# A nanobody against the RapZ C-terminal domain, side chain by side chain

The surface this nanobody covered was a patchwork of helices and loops on a RapZ C-terminal domain-containing protein from Actinomycetota. Aromatic and aliphatic side chains lay among several acidic ones, alongside stretches of exposed backbone. The structures and binding effects described here are all computed predictions, not experimental findings.

Target sequence: MQVSVMSFGFKHGVPADVDMVLDCRFLPNPHWVEELRPQTGKDEPVRDYVLGSDLAQGFLDGLDGLLDVLLPAFRAEGKAYLTVAFGCTGGRHRAVAISEEVARRLRDKGLQLGVSHRDVSRDP

Starting nanobody: QVQLQESGGGLVQPGGSLRLSCAASGFTISRNHMYWVRQAPEKGLEWVSVILANSGTTYYADSVKGRFTVSRDNAKNTLYLQMNSLKPEDAAQYYCAKEFLTDSGLRFDVRGQGTQVTVSS

A model of the two together, with the target as the first chain:
Amino acid sequence: MQVSVMSFGFKHGVPADVDMVLDCRFLPNPHWVEELRPQTGKDEPVRDYVLGSDLAQGFLDGLDGLLDVLLPAFRAEGKAYLTVAFGCTGGRHRAVAISEEVARRLRDKGLQLGVSHRDVSRDP
Amino acid sequence: QVQLQESGGGLVQPGGSLRLSCAASGFTISRNHMYWVRQAPEKGLEWVSVILANSGTTYYADSVKGRFTVSRDNAKNTLYLQMNSLKPEDAAQYYCAKEFLTDSGLRFDVRGQGTQVTVSS
């Protein structure tokens, strides 16, 4: 089974061809912080802001537990492709940081996967 | 179980200084993003500053940058806001808050009762 992780911005449309959509807009929005606003979720300061609290870590830990159940089950069903999408308003900060960390955690478990950031380079 | 208590507010002249304190219980402040926010009469909540979990990196609203300093004492589980060069525009109820700031405006997971800062002209 080929797993893909992607990020997107809700203002640019929700992707229709994905298996899971997770809304990251409950997380602190780096846009409020002037120094972080021009950066992306691939940059360490934005990553530190988005991931660096118990709220974000609790979400990621809960998702790890869910995927530990879903991925083997879908593999046993013979599913060829599985795409997990993370969204925030612009698709530049929160969704990107979360997608990169989810991918890192899955790779640490021995999974090979693709990561794409649909809206990360779009203008504010 | 989780509680925040602000103190150190008062009346100060323009250009004066105050140091606000926020005592936390039921959780570890160094493991969480900790915020200072304020509310003036008949205004919404305004973000003032944040100190990040673990790294301790700090950020400030443009209106207070260079005048205010956020810090924490992890051994006392206490957050501080040093406010210098106070202006009449800084007069507000000040709150410390845990885990916050979404697209839909200022919301708190946990906040204290606040402490009043008044700046006389």

Residues are numbered sequentially along each chain, without an antibody numbering scheme. Every substitution was in the binder, within its three binding loops, CDR1 to CDR3. Each variant was made from, and compared with, the parent sequence, meaning the best design up to that point.

## CDR2 and the target's helices

The first variant combined Ser55Asp, Tyr59Leu and Phe100Trp. Ser55 had hydrogen-bonded to target Asp48, Tyr59 had rested on target Val33, Glu35 and Leu36, and Phe100 had grazed target Pro28. The combination was predicted to be strongly unfavorable. No reliable binding arrangement emerged. Placing an acid beside target Asp48 or removing the tyrosine ring could each have contributed.

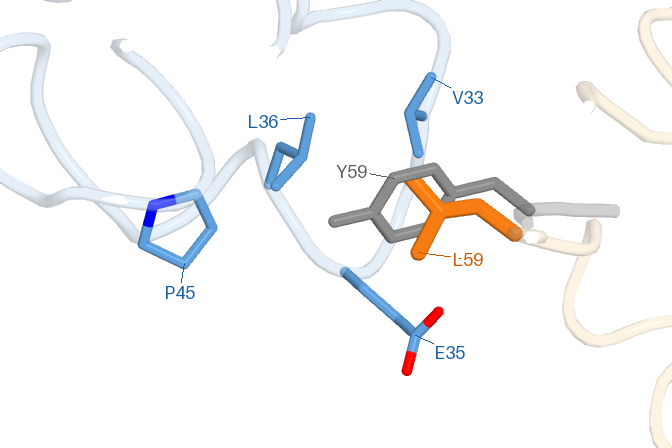
Tyr59Leu, with the old side chain in gray, the new one in orange, and target Val33, Glu35, Leu36 and Pro45 in blue. These views use one predicted model apiece and draw its polar contacts as dashes; a bond that most other predictions lack is treated as absent in the text.

Tyr59Ala changed the same tyrosine, this time alongside Thr102Val, whose threonine had brushed target Arg25, Phe26, Leu27 and Trp32. Relative to the parent sequence, the pair was expected to bind far worse. Again the binder could not be placed with confidence, and the missing Tyr59 ring was the common suspect.

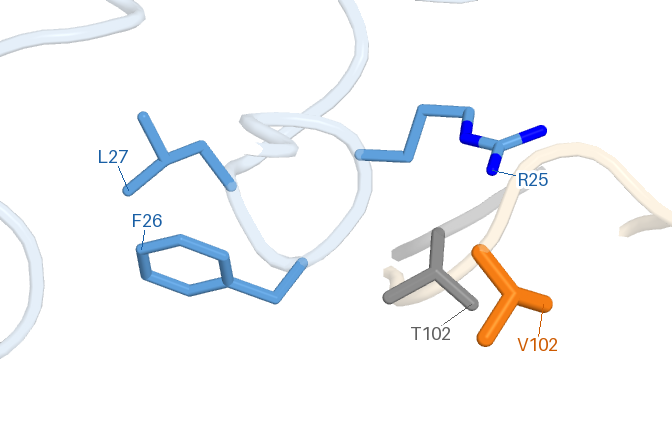
Thr102Val beside target Arg25, Phe26 and Leu27.

Leu52Val shortened a side chain lying against target Asp48 and Tyr49. Following this substitution, predicted binding was enhanced, and Val52 joined the parent sequence. Valine kept both partners, while binder His33 lost contact with target Gly52 and Ser53. The contacts did not explain the gain, though a smaller residue may have fitted more comfortably.

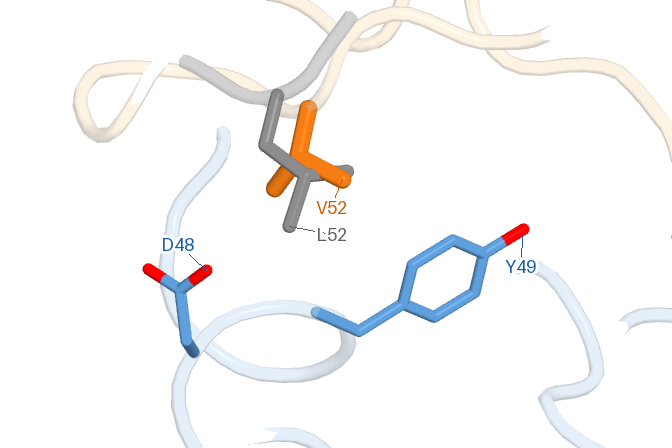
Leu52Val against target Asp48 and Tyr49.

## Polar contacts across the three loops

Arg31Asn, Thr57Arg and Asp103Gln came together. Arg31 had touched target Asp54 and shared a backbone hydrogen bond with it, and Thr57 had skimmed target Asp48. Asp103 had met target Arg25, hydrogen-bonded to target Asn29 and Thr89, and formed a salt bridge with target Arg94. According to the prediction, this variant bound worse than the parent sequence.

Asn31 preserved the old contacts and Arg57 gained a salt bridge to target Glu44, but Gln103 held nothing steadily, and binder Glu99 and Thr102 lost contacts too. Removing the charge opposite target Arg94 plausibly outweighed the new bridge, although that change was not isolated.

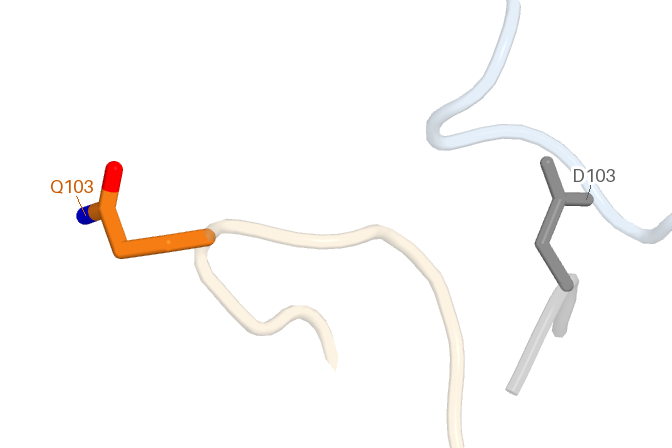
Asp103Gln, with the old binder laid onto the new pose and no target residue near enough to draw.

Glu99Leu and Arg107Gly both altered CDR3. Glu99 had hydrogen-bonded to target Ser53 and leaned on target Leu55, while Arg107 had only just reached target Phe26. With these substitutions, the modelled complex seemed much more loosely bound. The binder shifted, bringing Leu99 and Leu106 against target Pro28, and binder Asp103 lost its links to target Thr89 and Arg94. The new hydrophobic contacts apparently could not compensate for the displacement.

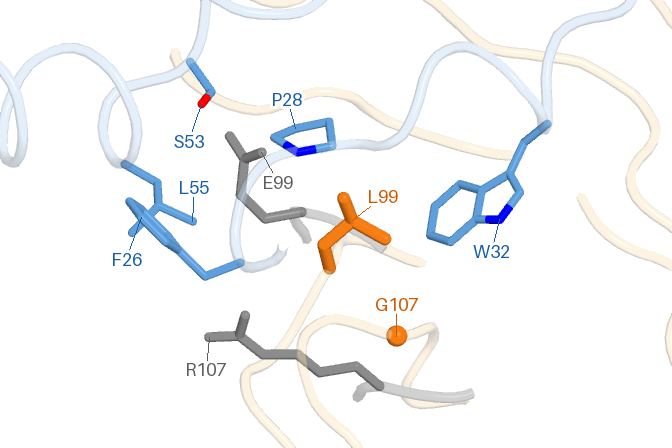
Glu99Leu and Arg107Gly with target Phe26, Pro28, Trp32, Ser53 and Leu55.

Ala53Tyr put a ring where a methyl group had met target Ser53. The predicted effect on binding was strongly unfavorable. Tyrosine touched target Gly52 and Ser53, but binder Arg31 let go of target Asp54, and binder Asn54 lost its hydrogen bond to the backbone of target Gly52. The ring probably propped the neighboring residues away from the surface.

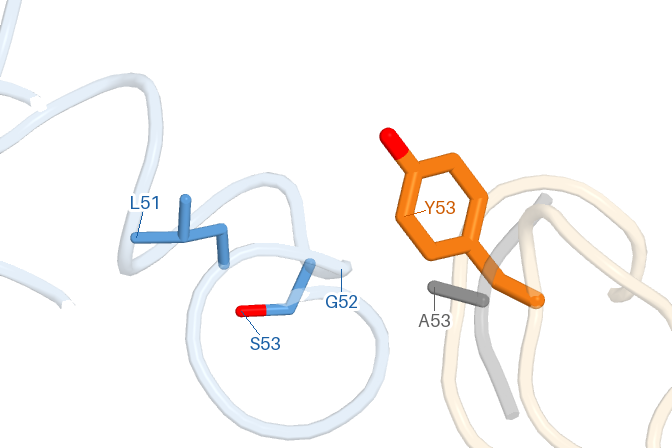
Ala53Tyr beside target Leu51, Gly52 and Ser53.

Glu99Pro, paired with Arg107Gly, returned to the glutamate on target Ser53 and Leu55 and the arginine near target Phe26. Compared with the parent sequence, this variant was predicted to bind worse. Neither new residue made a lasting contact. Binder Phe108 reached target Trp32, but hydrogen bonds from binder Arg31 to target Asp54 and from binder Thr102 to target Trp32 disappeared. Proline restricts a backbone and glycine frees it, so the loop may have changed shape.

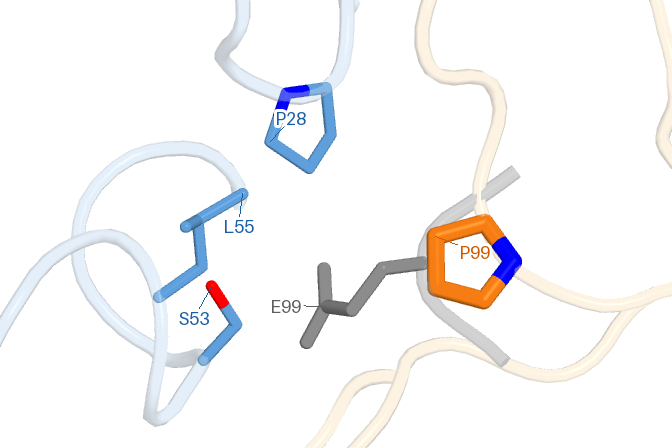
Glu99Pro near target Pro28, Ser53 and Leu55.

Arg31Ile, Glu99Tyr and Asp103Ser replaced the residues that had held target Asp54, Ser53 and Arg94, respectively. After these substitutions, computed binding was reduced. Ile31 still touched target Asp54 but lacked the backbone hydrogen bond, and neither Tyr99 nor Ser103 found a steady partner. Serine, like glutamine, could not supply the aspartate's charge, though any of the three changes could have mattered.

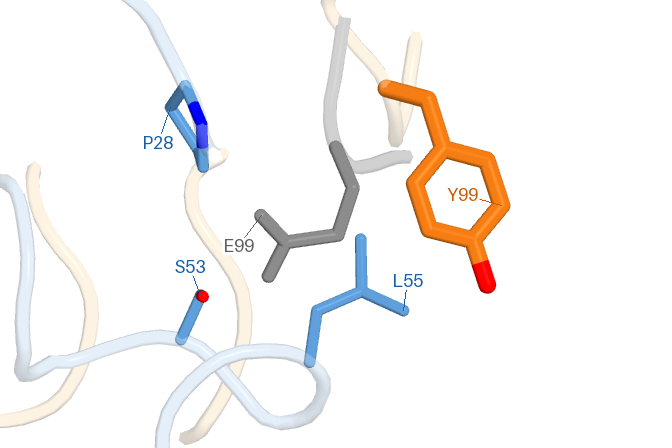
Glu99Tyr near target Pro28, Ser53 and Leu55.

## CDR3 and the patch around target Trp32

Thr102Val was next tried alone. In this parent sequence, Thr102 had donated or accepted a hydrogen bond with target Trp32 through its backbone. According to the prediction, the variant bound about as well as the parent sequence, which was retained. Val102 made no steady contact, while binder Phe100 met target Trp32 and the backbone of binder Asp62 bonded to target Glu34. This tolerance pointed to Tyr59Ala as the likelier cause of the earlier pair's result.

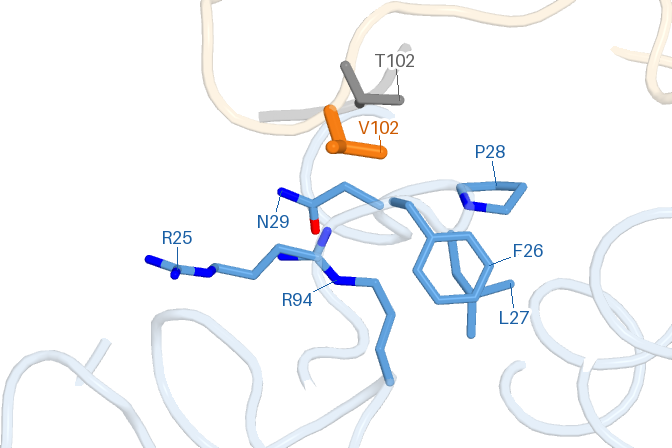
Thr102Val with target Arg25, Phe26, Leu27, Pro28, Asn29 and Arg94.

Thr102Trp put a much larger residue at the same contact with target Trp32. With it, the modelled complex seemed about as tightly bound, and the parent sequence stood. The new ring only brushed target Trp32, and binder Asp62 again bonded to target Glu34. The hydrogen bond at position 102 appeared dispensable or easily offset.

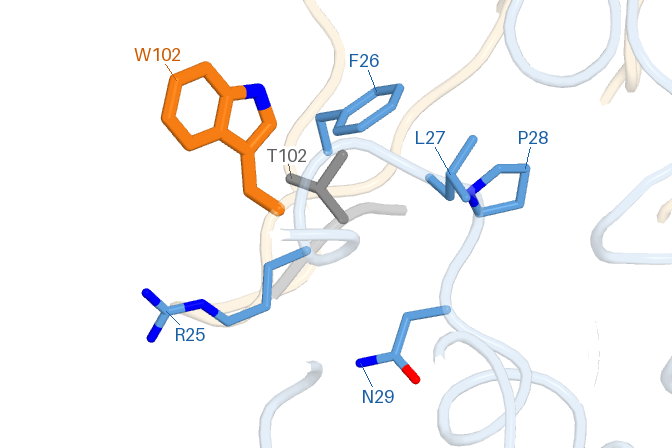
Thr102Trp with target Arg25, Phe26, Leu27, Pro28 and Asn29.

Arg107Ala trimmed the arginine that had grazed target Phe26. It had essentially no predicted effect and was not kept. Alanine made no stable contact, and nothing else changed. The earlier Arg107Gly variants therefore probably suffered from their position 99 substitutions or from glycine's flexibility, more than from losing arginine.

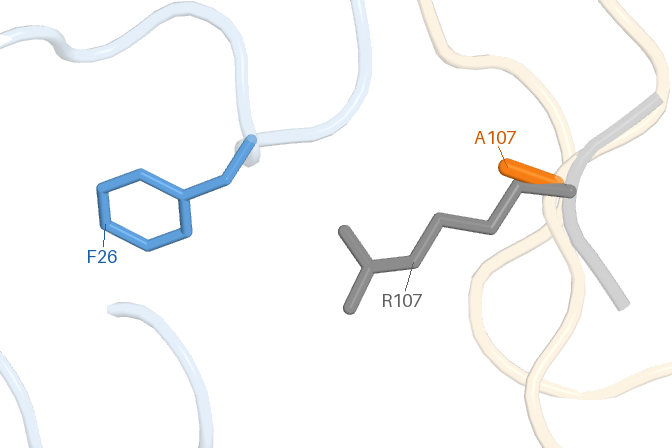
Arg107Ala near target Phe26.

Glu99Gly and Phe100Pro changed adjacent residues, the first in contact with target Ser53 and Leu55, the second lightly touching target Pro28. Relative to the parent sequence, the pair was expected to bind better, and both were carried forward. Gly99 had no steady partner, but Pro100 settled against target Pro28 and Leu55, and binder Thr102 against target Phe26.

The glutamate's contacts were evidently not essential. A flexible glycine followed by a rigid proline may have let the loop turn closer to this hydrophobic patch, although neither substitution was tested alone.

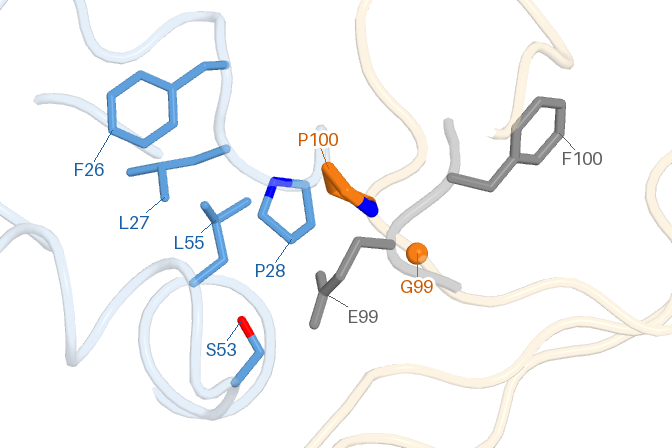
Glu99Gly and Phe100Pro with target Phe26, Leu27, Pro28, Ser53 and Leu55.

## Around target Tyr49 and Gly52

Ala53Gly, Leu106Pro and Arg107Asn followed. Ala53 had sat against target Ser53 and Leu106 against target Trp32, while Arg107 by now had no regular partner. With these changes, predicted binding was enhanced, and all three entered the parent sequence.

Pro106 stayed on target Trp32, and Asn107 remained free. Gly53 only skimmed target Gly52, but binder His33 and Asn54 both closed onto that residue, with Asn54 now bonding backbone to backbone. Removing the methyl group may have allowed a closer approach, or proline may have steadied CDR3.

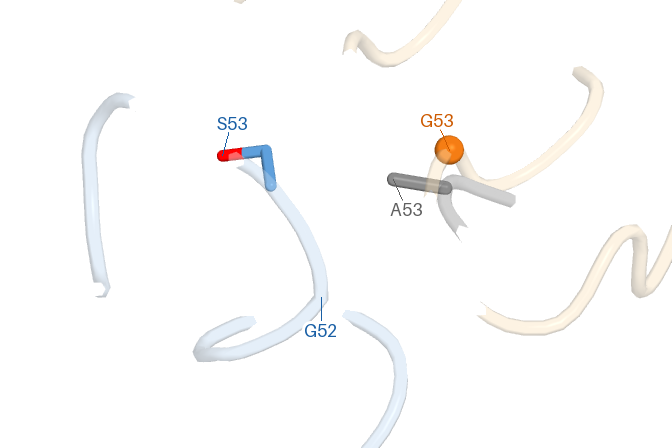
Ala53Gly beside target Gly52 and Ser53.

Asn54His and Leu101Ser altered residues whose backbones had bonded to those of target Gly52 and Asn29, respectively. Leu101 had also lain against target Trp32. The prediction had this variant binding much like the parent sequence, which stayed. Both backbone bonds survived, and His54 added hydrogen bonds to target Asp54. However, binder Ser101 and Trp47 were out of contact with target Trp32, and binder Tyr59 left target Tyr49, so gains and losses may have cancelled.

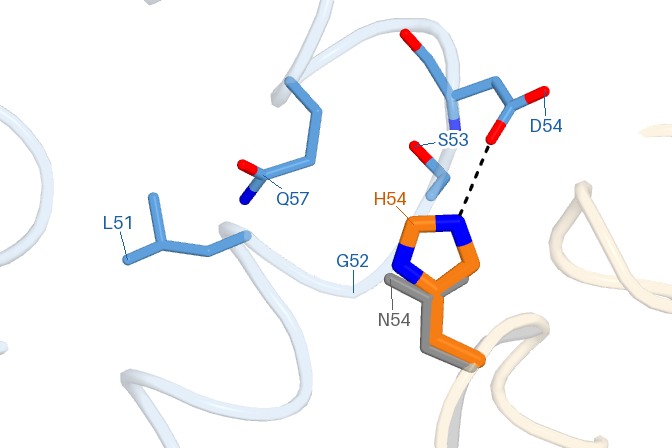
Asn54His with target Leu51, Gly52, Ser53, Asp54 and Gln57.

Gly53Arg added a long, charged side chain where glycine had skimmed target Gly52. With it, the computed complex seemed far more loosely bound. Arginine lay along target Gly52, Ser53 and Asp54 and even formed a salt bridge with the aspartate. Yet binder Arg31 lost its backbone bond to target Asp54, binder Trp47 its bond to target Trp32, and binder Val52 its contact with target Asp48. As with tyrosine, bulk here seemed to gain local contacts at the expense of the wider fit.

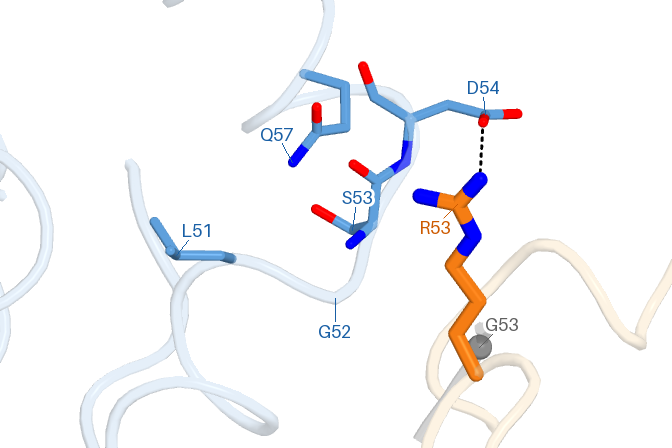
Gly53Arg with target Leu51, Gly52, Ser53, Asp54 and Gln57.

His33Asn came with Ser104Tyr. His33 had touched target Pro28, Tyr49 and Gly52 and hydrogen-bonded to that tyrosine's backbone, whereas Ser104 had no consistent contact. The pair was predicted to be roughly neutral and was not adopted. Asn33 kept only the hydrogen bond, Tyr104 found no partner, and binder Tyr59 lost touch with target Tyr49. The hydrogen bond may have mattered more than the ring at position 33.

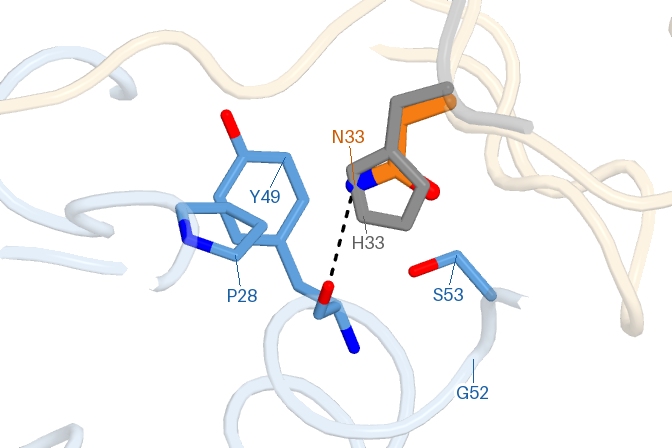
His33Asn with target Pro28, Tyr49, Gly52 and Ser53.

Val52Tyr enlarged the residue resting on target Asp48 and Tyr49. Relative to the parent sequence, it was predicted to bind far worse. Tyrosine kept those partners, but binder Ser55 lost its hydrogen bond to target Asp48, and binder Tyr59 its contact with target Tyr49. Valine had now outranked both leucine and tyrosine, suggesting limited room.

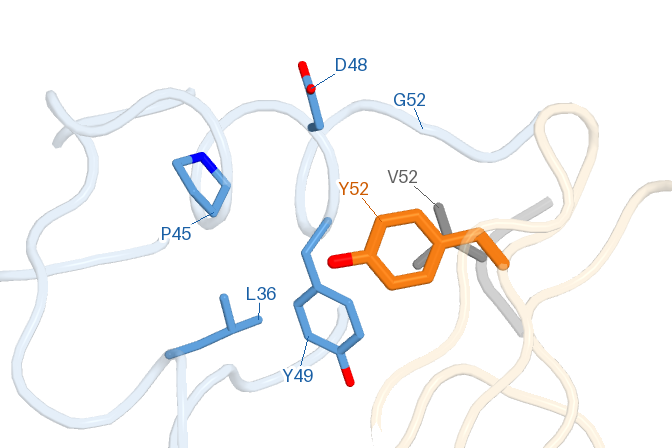
Val52Tyr with target Leu36, Pro45, Asp48, Tyr49 and Gly52.

## The whole interface

The best design carried Leu52Val, Ala53Gly, Glu99Gly, Phe100Pro, Leu106Pro and Arg107Asn. It was predicted to bind far better than the starting nanobody, with a confidently modelled interface.

Final sequence: QVQLQESGGGLVQPGGSLRLSCAASGFTISRNHMYWVRQAPEKGLEWVSVIVGNSGTTYYADSVKGRFTVSRDNAKNTLYLQMNSLKPEDAAQYYCAKGPLTDSGPNFDVRGQGTQVTVSS

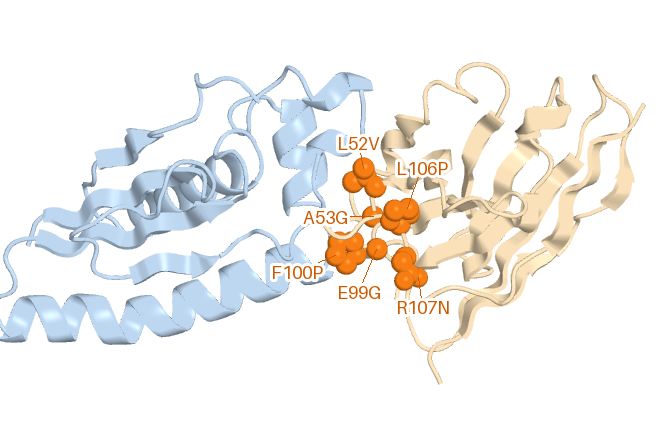
The final complex, with the target in pale blue, the binder in pale orange, and side chains that differ from the start as orange spheres.

The predictions favored a compact CDR2, with a small hydrophobic residue at binder position 52 and very little side chain at 53. Around these, the best design kept backbone hydrogen bonds from binder Arg31, Asn54 and Leu101 to target Asp54, Gly52 and Asn29, respectively, plus a polar residue at binder position 33 bonding to the backbone of target Tyr49.

They also favored an aromatic Tyr59 across target Val33, Glu35 and Leu36, an acidic Asp103 facing target Arg94, and the Gly99 and Pro100 pair beside target Pro28 and Leu55, though each preference was inferred from combined substitutions. Binder Trp47, Leu101 and Pro106 supplied hydrophobic cover for target Trp32, while binder positions 102, 104 and 107 tolerated quite different side chains.

The changes to avoid, on these predictions, were bulk at binder positions 52 and 53 and, less certainly, the loss of Tyr59 or Asp103 and leucine, proline or tyrosine at 99. Even a new salt bridge did not help when the surrounding loops lost their fit.